The target is a bacterial protein containing a DUF1428 domain.

Target sequence: MAKRRPKTTRRRPGLSGGRKRVLVVLFVPSVERDGMTAIDQPRWVDGALEMFGRVFGGATAYPKAQGIWRDDERGGALVKDEPVVVHCYTTPADIEDASNLAELGAFCRRMGHNARQGEIGLVVGDEYFAIRDFAEE

The binding site combines a helical stretch with neighbouring strands and a loop near the C-terminus, and it presents both nonpolar and charged side chains. The binder is a nanobody (VHH).

Starting binder sequence: EVQLVESGGGVVQPGGSLRLSCAASGFTIIFDTFYWYRQAAGIERELIASITILGTTKYVDSVKGRFTISRDNSENTMYLQMNSLRAEDTGLYYCAAFRVDDGETSFYWGQGTLVTVSS

Computed backbone of the complex, before any changes:
Amino acid sequence: MAKRRPKTTRRRPGLSGGRKRVLVVLFVPSVERDGMTAIDQPRWVDGALEMFGRVFGGATAYPKAQGIWRDDERGGALVKDEPVVVHCYTTPADIEDASNLAELGAFCRRMGHNARQGEIGLVVGDEYFAIRDFAEE
Amino acid sequence: EVQLVESGGGVVQPGGSLRLSCAASGFTIIFDTFYWYRQAAGIERELIASITILGTTKYVDSVKGRFTISRDNSENTMYLQMNSLRAEDTGLYYCAAFRVDDGETSFYWGQGTLVTVSS
Repeated sequence: MAKRRPKTTRRRPGLSGGRKRVLVVLFVPSVERDGMTAIDQPRWVDGALEMFGRVFGGATAYPKAQGIWRDDERGGALVKDEPVVVHCYTTPADIEDASNLAELGAFCRRMGHNARQGEIGLVVGDEYFAIRDFAEE
Repeated sequence: EVQLVESGGGVVQPGGSLRLSCAASGFTIIFDTFYWYRQAAGIERELIASITILGTTKYVDSVKGRFTISRDNSENTMYLQMNSLRAEDTGLYYCAAFRVDDGETSFYWGQGTLVTVSS
């Protein structure tokens, strides 16, 4: 008797065809917008890894980095931070999937809101995005 | 609150050009596919162009080669460049966004900007 295999119509993120040629990078901050109050960075890193694993098939988080950026709204003052970089490569199909984008956006907004951030930095492909649609200022 | 606001409509002669803008507020546009629709008098709205997060564009045949959709994520703004305009391009032009957020779907519309092509 032949072994029956169940049919499924469910699409699995990260298993679809195409080359993994789209870079996705999320910067997980270390402090709140005030620059002084520590956030629970390890919790947010774990959440980011789980989300990237679900929607893009995997990710790598690097050790805490040293960052610097110019605050043009405050006269070009230099601001330091210690982000954790979480990154993956994914396919065009996975990144253009509306459900995957919804999960990515929801995570960025939750982190921005709950960790009291001014913005969340995200790279998709060759473009940097500053996500700000989460906070009541 | 999510809002889309169109601008750039006006009166132009056949063969002319216009550039429409769609400014988004209350959300970051990179997580959404953006659309331009148009509506002539007495006709249902028709989709004319779309653009994804990667910049992948689609157009209806009637505007291909004449219209170009684009997005500027740093300004949270989408554009429609309309060249070689014809009388049949006259109508209200709407930008729209489709968002899937935490299992919910939302379709957002602007209020429209009028384009009149006449001599």

Residues are numbered sequentially along each chain, without an antibody numbering scheme. All structures and binding outcomes here are computed predictions, not measurements. Each round mutates the best design so far, called the template, and is compared with it.

## Round 1: F31W and L54R

As far as binding the target goes, F31W with L54R is predicted to be detrimental. In the template, Phe31 of CDR1 rests against target Leu104, Gly105, Leu122 and Ile131, while Leu54 of CDR2 meets target Val22, Pro92, Ile95 and Glu96. The variant cannot be placed reliably. A larger ring may crowd the first patch and a charge may suit the second poorly, but these effects are not separated.

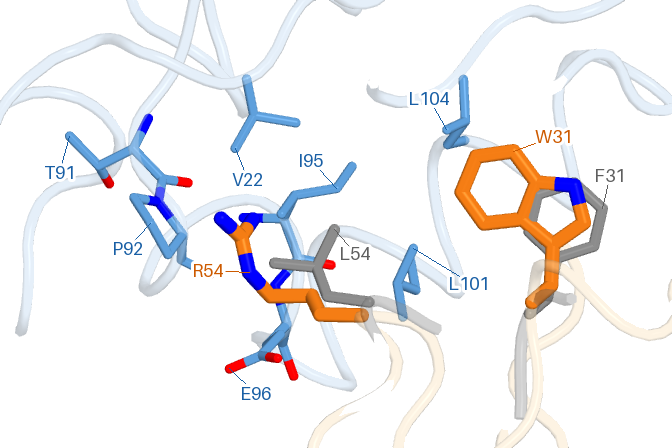
F31W and L54R are laid onto the template's pose near target Val22, Ile95, Glu96 and Leu104, with old side chains gray, new ones orange and target residues blue. Each close-up shows one of several predicted models, with close polar atoms joined by dashes; the text follows the consensus of the predictions, so the two can differ.

## Round 2: L54R and D102W

In the model, L54R with D102W appears to compromise binding. Arginine again replaces a leucine in largely nonpolar surroundings, and tryptophan removes the CDR3 carboxylate that pairs with target Arg110. Either could be responsible, and the variant's binding geometry is uncertain.

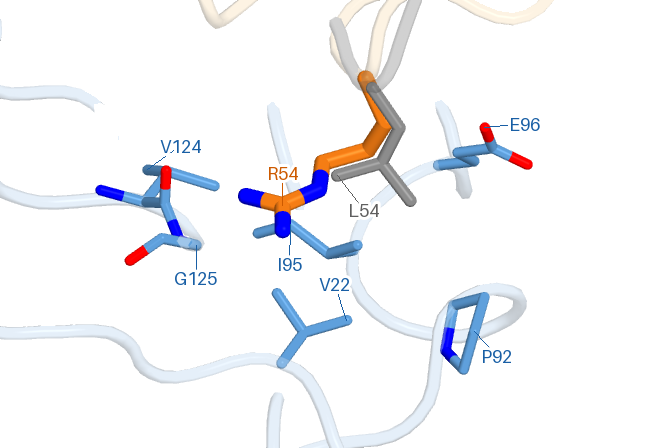
L54R is laid onto the template's pose beside target Val22, Pro92, Ile95 and Glu96.

## Round 3: L54V

The predicted interaction between the target and the L54V variant suffers. Valine remains hydrophobic but is a carbon shorter than leucine. No dependable complex emerges, so it is only an inference that position 54 needs the extra reach to cover target Val22, Pro92 and Ile95.

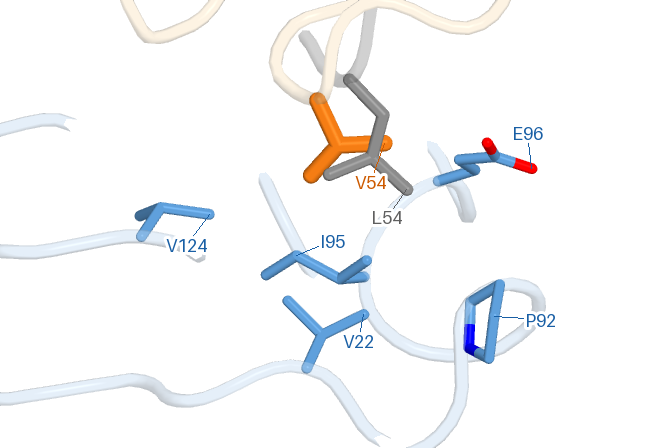
L54V is shown with target Val22, Pro92, Ile95, Glu96 and Val124.

## Round 4: T28K and F31V

For target binding, T28K with F31V is expected to be detrimental. Binder Thr28 hydrogen-bonds to target Asp133 through both backbone and side chain. Lysine removes its hydroxyl, while valine offers the nonpolar patch much less surface than Phe31 does. Both CDR1 changes are plausible costs, although the variant's contacts are unresolved.

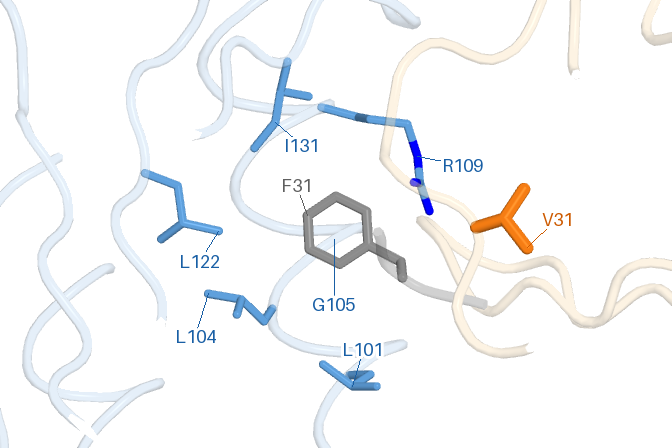
F31V is superimposed on the template's pose near target Leu104, Gly105, Leu122 and Ile131.

## Round 5: D32H

By the prediction, D32H appears to boost binding. Asp32 in CDR1 has no stable partner, whereas histidine grazes target Leu101. The salt bridges from binder Arg99 to target Asp133 and from binder Asp102 to target Arg110 disappear. So light a new contact hardly explains the gain; removing a negative charge near a nonpolar surface may contribute. D32H enters the template.

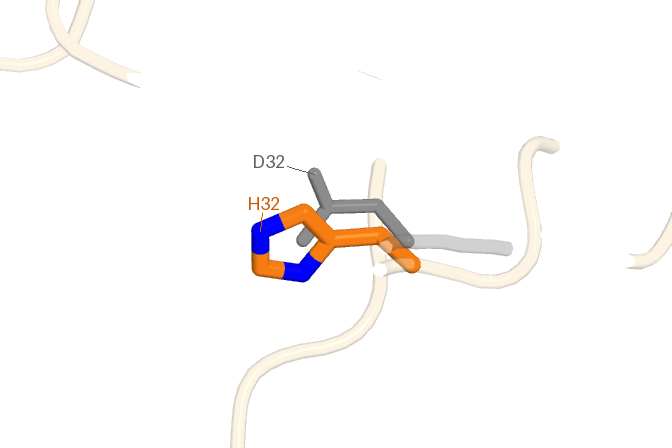
D32H is shown with no target residue close enough to be drawn.

## Round 6: T52F and V100Q

The modelled interaction between the target and the T52F/V100Q variant suffers greatly. Thr52 in CDR2 lies against target Glu96 and hydrogen-bonds to it, and Val100 in CDR3 touches target Ala98. Phenylalanine cannot supply that bond, and glutamine brings a longer, polar group to a small nonpolar contact. Without a reliable structure or separate variants, the loss cannot be apportioned.

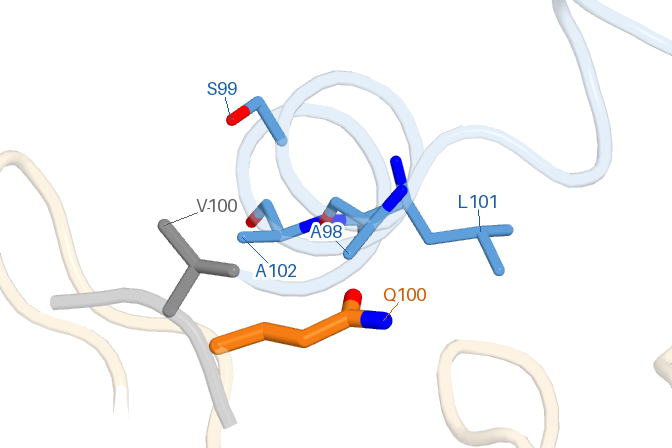
V100Q is laid onto the template's pose beside target Ala98, Ser99, Leu101 and Ala102.

## Round 7: L54I

As far as predicted binding goes, L54I is neutral. Isoleucine keeps the contacts with target Val22, Pro92, Ile95 and Glu96. Taken with the valine result, this suggests that nonpolar size matters more here than the position of the branch. The template retains Leu54.

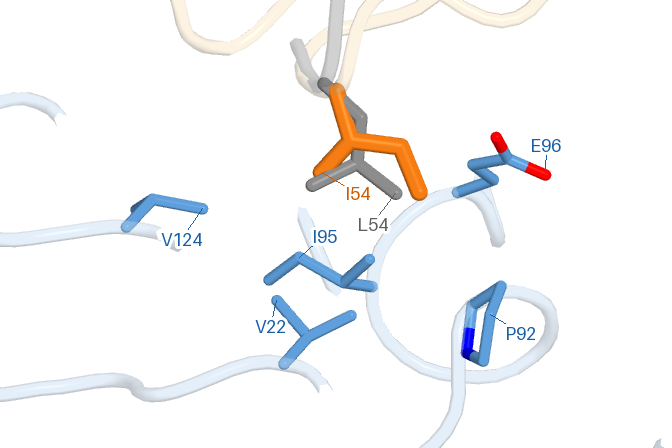
L54I is shown with target Val22, Pro92, Ile95, Glu96 and Val124.

## Round 8: T33N and F34L

In the model, T33N with F34L appears to boost binding substantially. Neither original CDR1 residue contacts the target consistently. Asn33 now hydrogen-bonds to the backbone of target Glu96, while Leu34 still has no steady partner and binder Thr28 loses its backbone bond to target Asp133.

The asparagine amide probably reaches a carbonyl that the shorter threonine cannot, although an indirect contribution from Leu34 remains possible. Both mutations are carried forward.

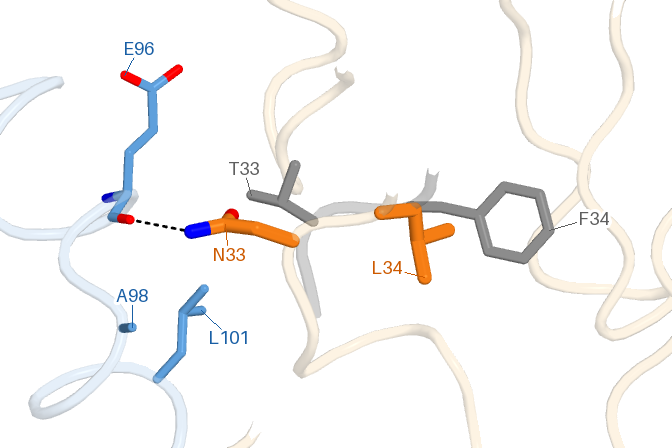
T33N and F34L are shown with target Glu96, Ala98 and Leu101.

## Round 9: F27K and N33L

The computed interaction between the target and the F27K/N33L variant suffers severely. In the current template, Phe27 of CDR1 leans on target Glu137. Lysine removes that ring, and leucine cannot reproduce the bond from Asn33 to the target Glu96 backbone. Both losses may matter, but the variant has no trustworthy placement in which to check them.

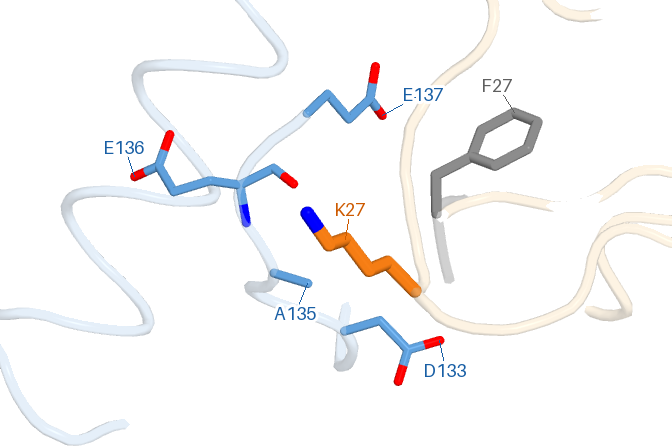
F27K is superimposed on the template's pose near target Asp133, Ala135, Glu136 and Glu137.

## Round 10: I30V

For target binding, I30V is predicted to be neutral. Ile30 in CDR1 contacts target Phe129, and valine preserves this while also touching target Ile131. The position seems to tolerate a slightly smaller hydrophobic residue. Ile30 stays in the template.

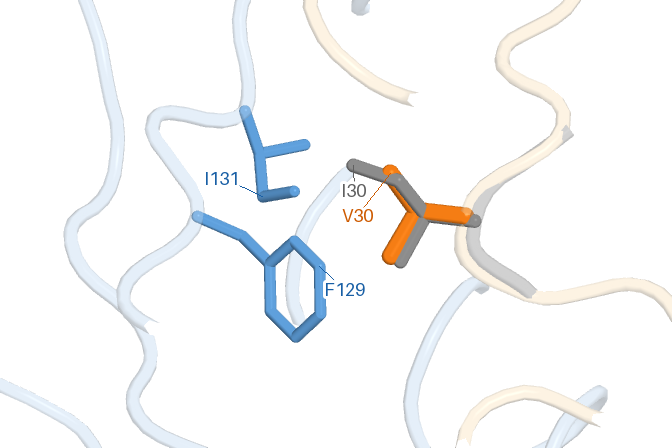
I30V is shown with target Phe129 and Ile131.

## Round 11: F98D and D101R

By the prediction, F98D with D101R appears to boost binding. In CDR3, Asp98 sits against target Ala98 as the phenylalanine does. Binder Asp101, paired with target Arg109 in the starting design, has no lasting contact by this stage, and neither does Arg101. Elsewhere, binder Tyr108 gains a hydrogen bond to target Glu137.

The mutated residues' own contacts do not explain the improvement, which may reflect a change in loop conformation. Both mutations join the template.

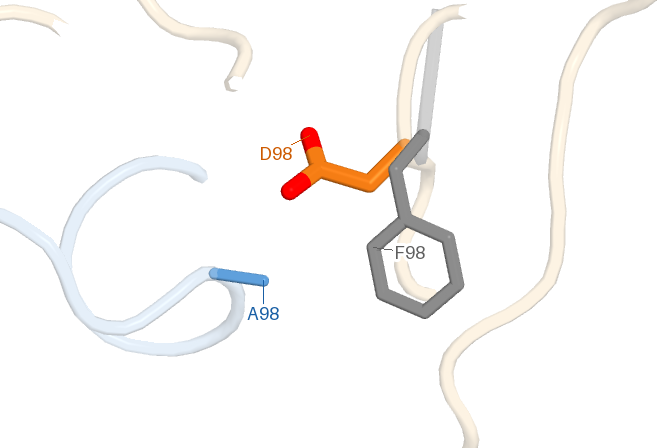
F98D in the binder is shown with target Ala98.

## Round 12: N33D

The predicted interaction between the target and the N33D variant suffers greatly. Asp33 loses the bond to the target Glu96 backbone. Binder Tyr108 also releases target Glu137, although binder Arg99 gains a bond to that residue's backbone.

Aspartate has nearly the shape of asparagine, but it cannot donate a hydrogen bond to a carbonyl, and it brings negative charge near a glutamate. This single substitution therefore points to the amide as the important feature.

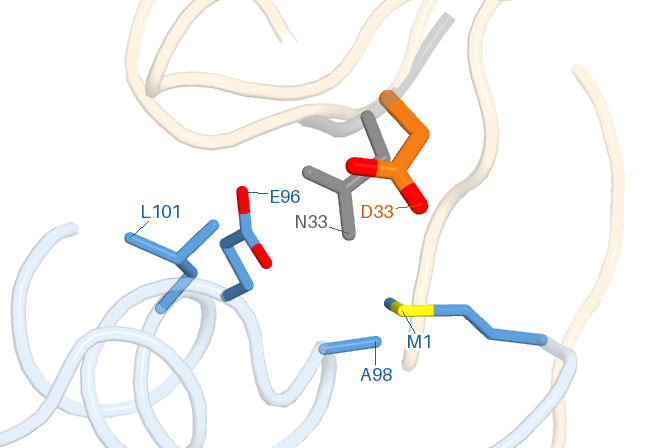
N33D is shown with target Met1, Glu96, Ala98 and Leu101.

## Round 13: F31I

As far as modelled binding goes, F31I is strongly detrimental. Binder Phe31 now spans target Leu104, Gly105, Cys108, Leu122 and Ile131, of which isoleucine retains only Gly105 and Ile131. Target Glu137 also loses its packing against binder Phe27 and its hydrogen bond with binder His32. Hydrophobicity alone seems insufficient: the ring probably fills this patch and helps position the rest of CDR1.

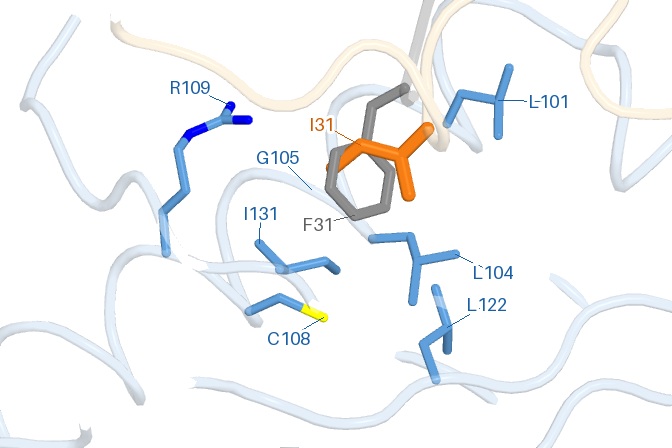
F31I is shown with target Leu104, Gly105, Cys108, Leu122 and Ile131.

## Round 14: N33L and T56K

In the model, N33L with T56K appears to compromise binding. Leu33 only brushes target Glu96, Ala98 and Leu101. Lys56 in CDR2 lies against target Glu96 without forming a salt bridge, so both mutated positions give up their hydrogen bonds to that residue.

Binder Phe27 and Asn73 gain bonds to target Asp133 and Glu127, respectively, while binder Val100 and Tyr108 lose touch with target Ala102 and Glu137. The new bonds apparently do not offset the losses, and the effect of T56K alone is unknown.

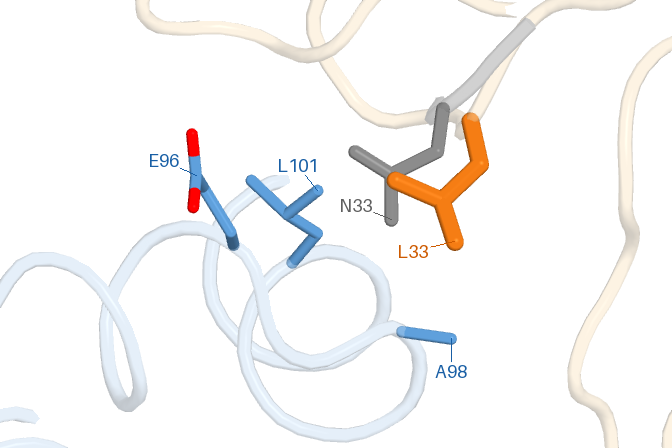
N33L is shown with target Glu96, Ala98 and Leu101.

## Round 15: F31K and Y108R

The interaction between the target and the F31K/Y108R variant is expected to suffer severely. Lysine brings a charge to the nonpolar patch occupied by binder Phe31, and arginine replaces the CDR3 tyrosine bonded to target Glu137. The complex is too uncertain to interpret. F31K is the likelier cause given the sensitivity of that position, but it is not isolated here.

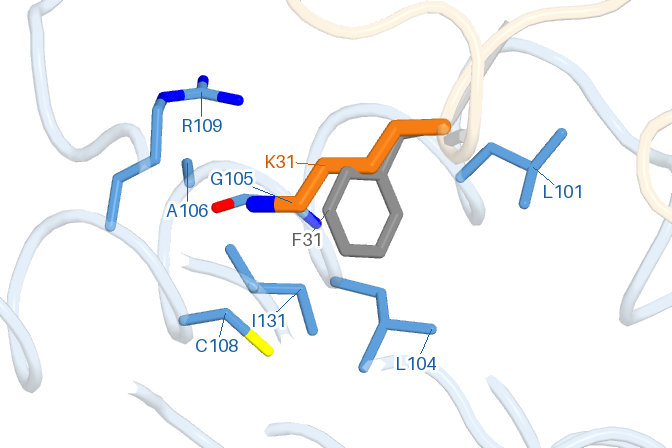
F31K is laid onto the template's pose near target Leu104, Gly105, Cys108 and Ile131.

## Round 16: F31T

For target binding, F31T is predicted to be highly detrimental, and the model finds no convincing arrangement of the complex. Threonine is small and partly polar, so it probably cannot cover the surface formed by target Leu104, Cys108, Leu122 and Ile131. This agrees with the isoleucine result.

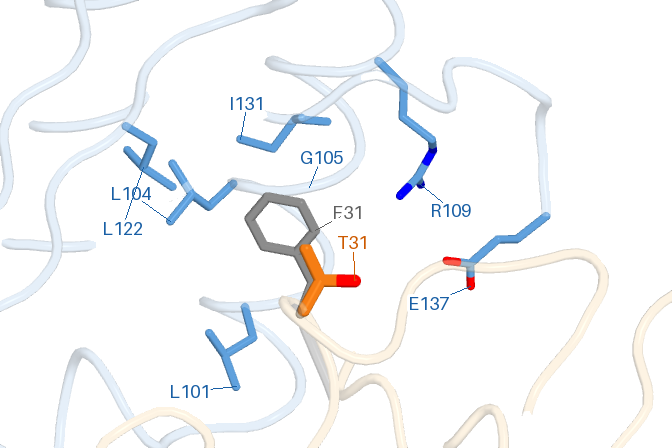
F31T is superimposed on the template's pose near target Leu104, Gly105, Leu122 and Ile131.

## Round 17: Y108A

By the prediction, Y108A appears to be neutral. Alanine loses the hydrogen bond to target Glu137 and makes no stable contact in its place. That bond therefore seems dispensable and is unlikely to account by itself for the gain in round 11. The template keeps Tyr108.

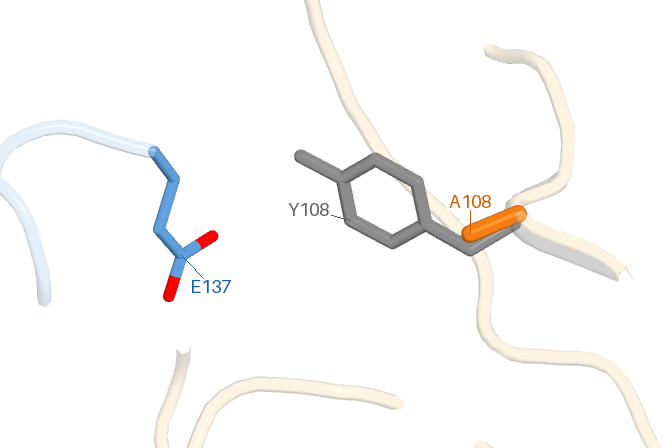
Y108A is shown with target Glu137.

## Round 18: F27Y and T52D

The computed interaction between the target and the F27Y/T52D variant suffers greatly. Tyrosine adds a hydroxyl to the ring that rests on target Glu137, while aspartate replaces a hydrogen-bond donor to target Glu96 with a like charge. Repulsion is a reasonable explanation, but the variant cannot be positioned with confidence and F27Y may contribute.

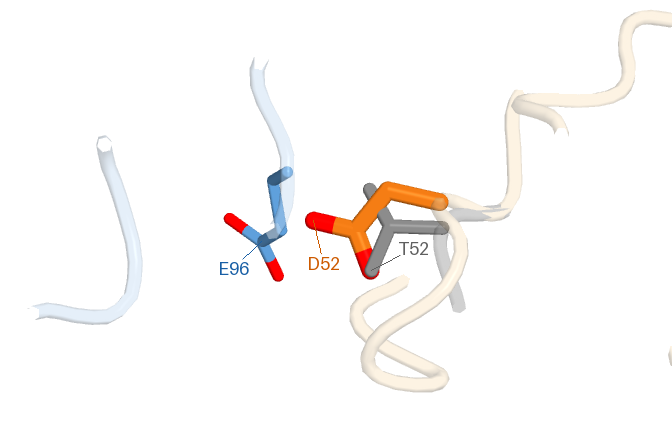
T52D is laid onto the template's pose beside target Glu96.

## Final design and interface preferences

The best design is the round 11 variant, which carries D32H, T33N, F34L, F98D and D101R. Its predicted binding is far better than that of the starting design, and its interface is modelled with confidence.

Final binder sequence: EVQLVESGGGVVQPGGSLRLSCAASGFTIIFHNLYWYRQAAGIERELIASITILGTTKYVDSVKGRFTISRDNSENTMYLQMNSLRAEDTGLYYCAADRVRDGETSFYWGQGTLVTVSS

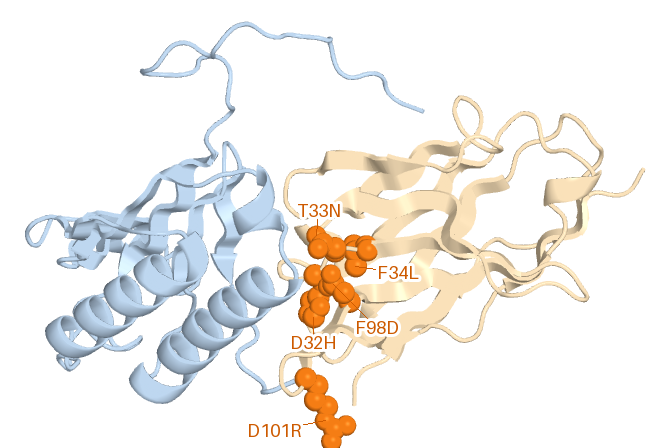
The whole final complex is shown with the target pale blue, the binder pale orange and the side chains that differ from the start as orange spheres.

The predictions favor a binder that covers the target's nonpolar patches with CDR1 and CDR2. Phenylalanine is preferred at position 31, against target Leu104, Gly105, Cys108, Leu122 and Ile131. Leucine or isoleucine suits position 54, against target Val22, Pro92 and Ile95, and isoleucine or valine suits position 30, beside target Phe129. Binder Phe27, Ile53 and Val100 add packing, although their individual contributions are untested.

The favored polar contacts centre on target Glu96, with binder Asn33 bonding to its backbone and Thr52 and Thr56 to its side chain. The evidence is clearest for Asn33, since the threonines change only alongside other residues. Histidine is preferred over aspartate at position 32, whereas the Tyr108 side chain appears optional.

The predictions argue against small or charged residues at binder positions 31 and 54, and against replacing the neutral hydrogen-bond donors around target Glu96 with acidic or purely nonpolar side chains.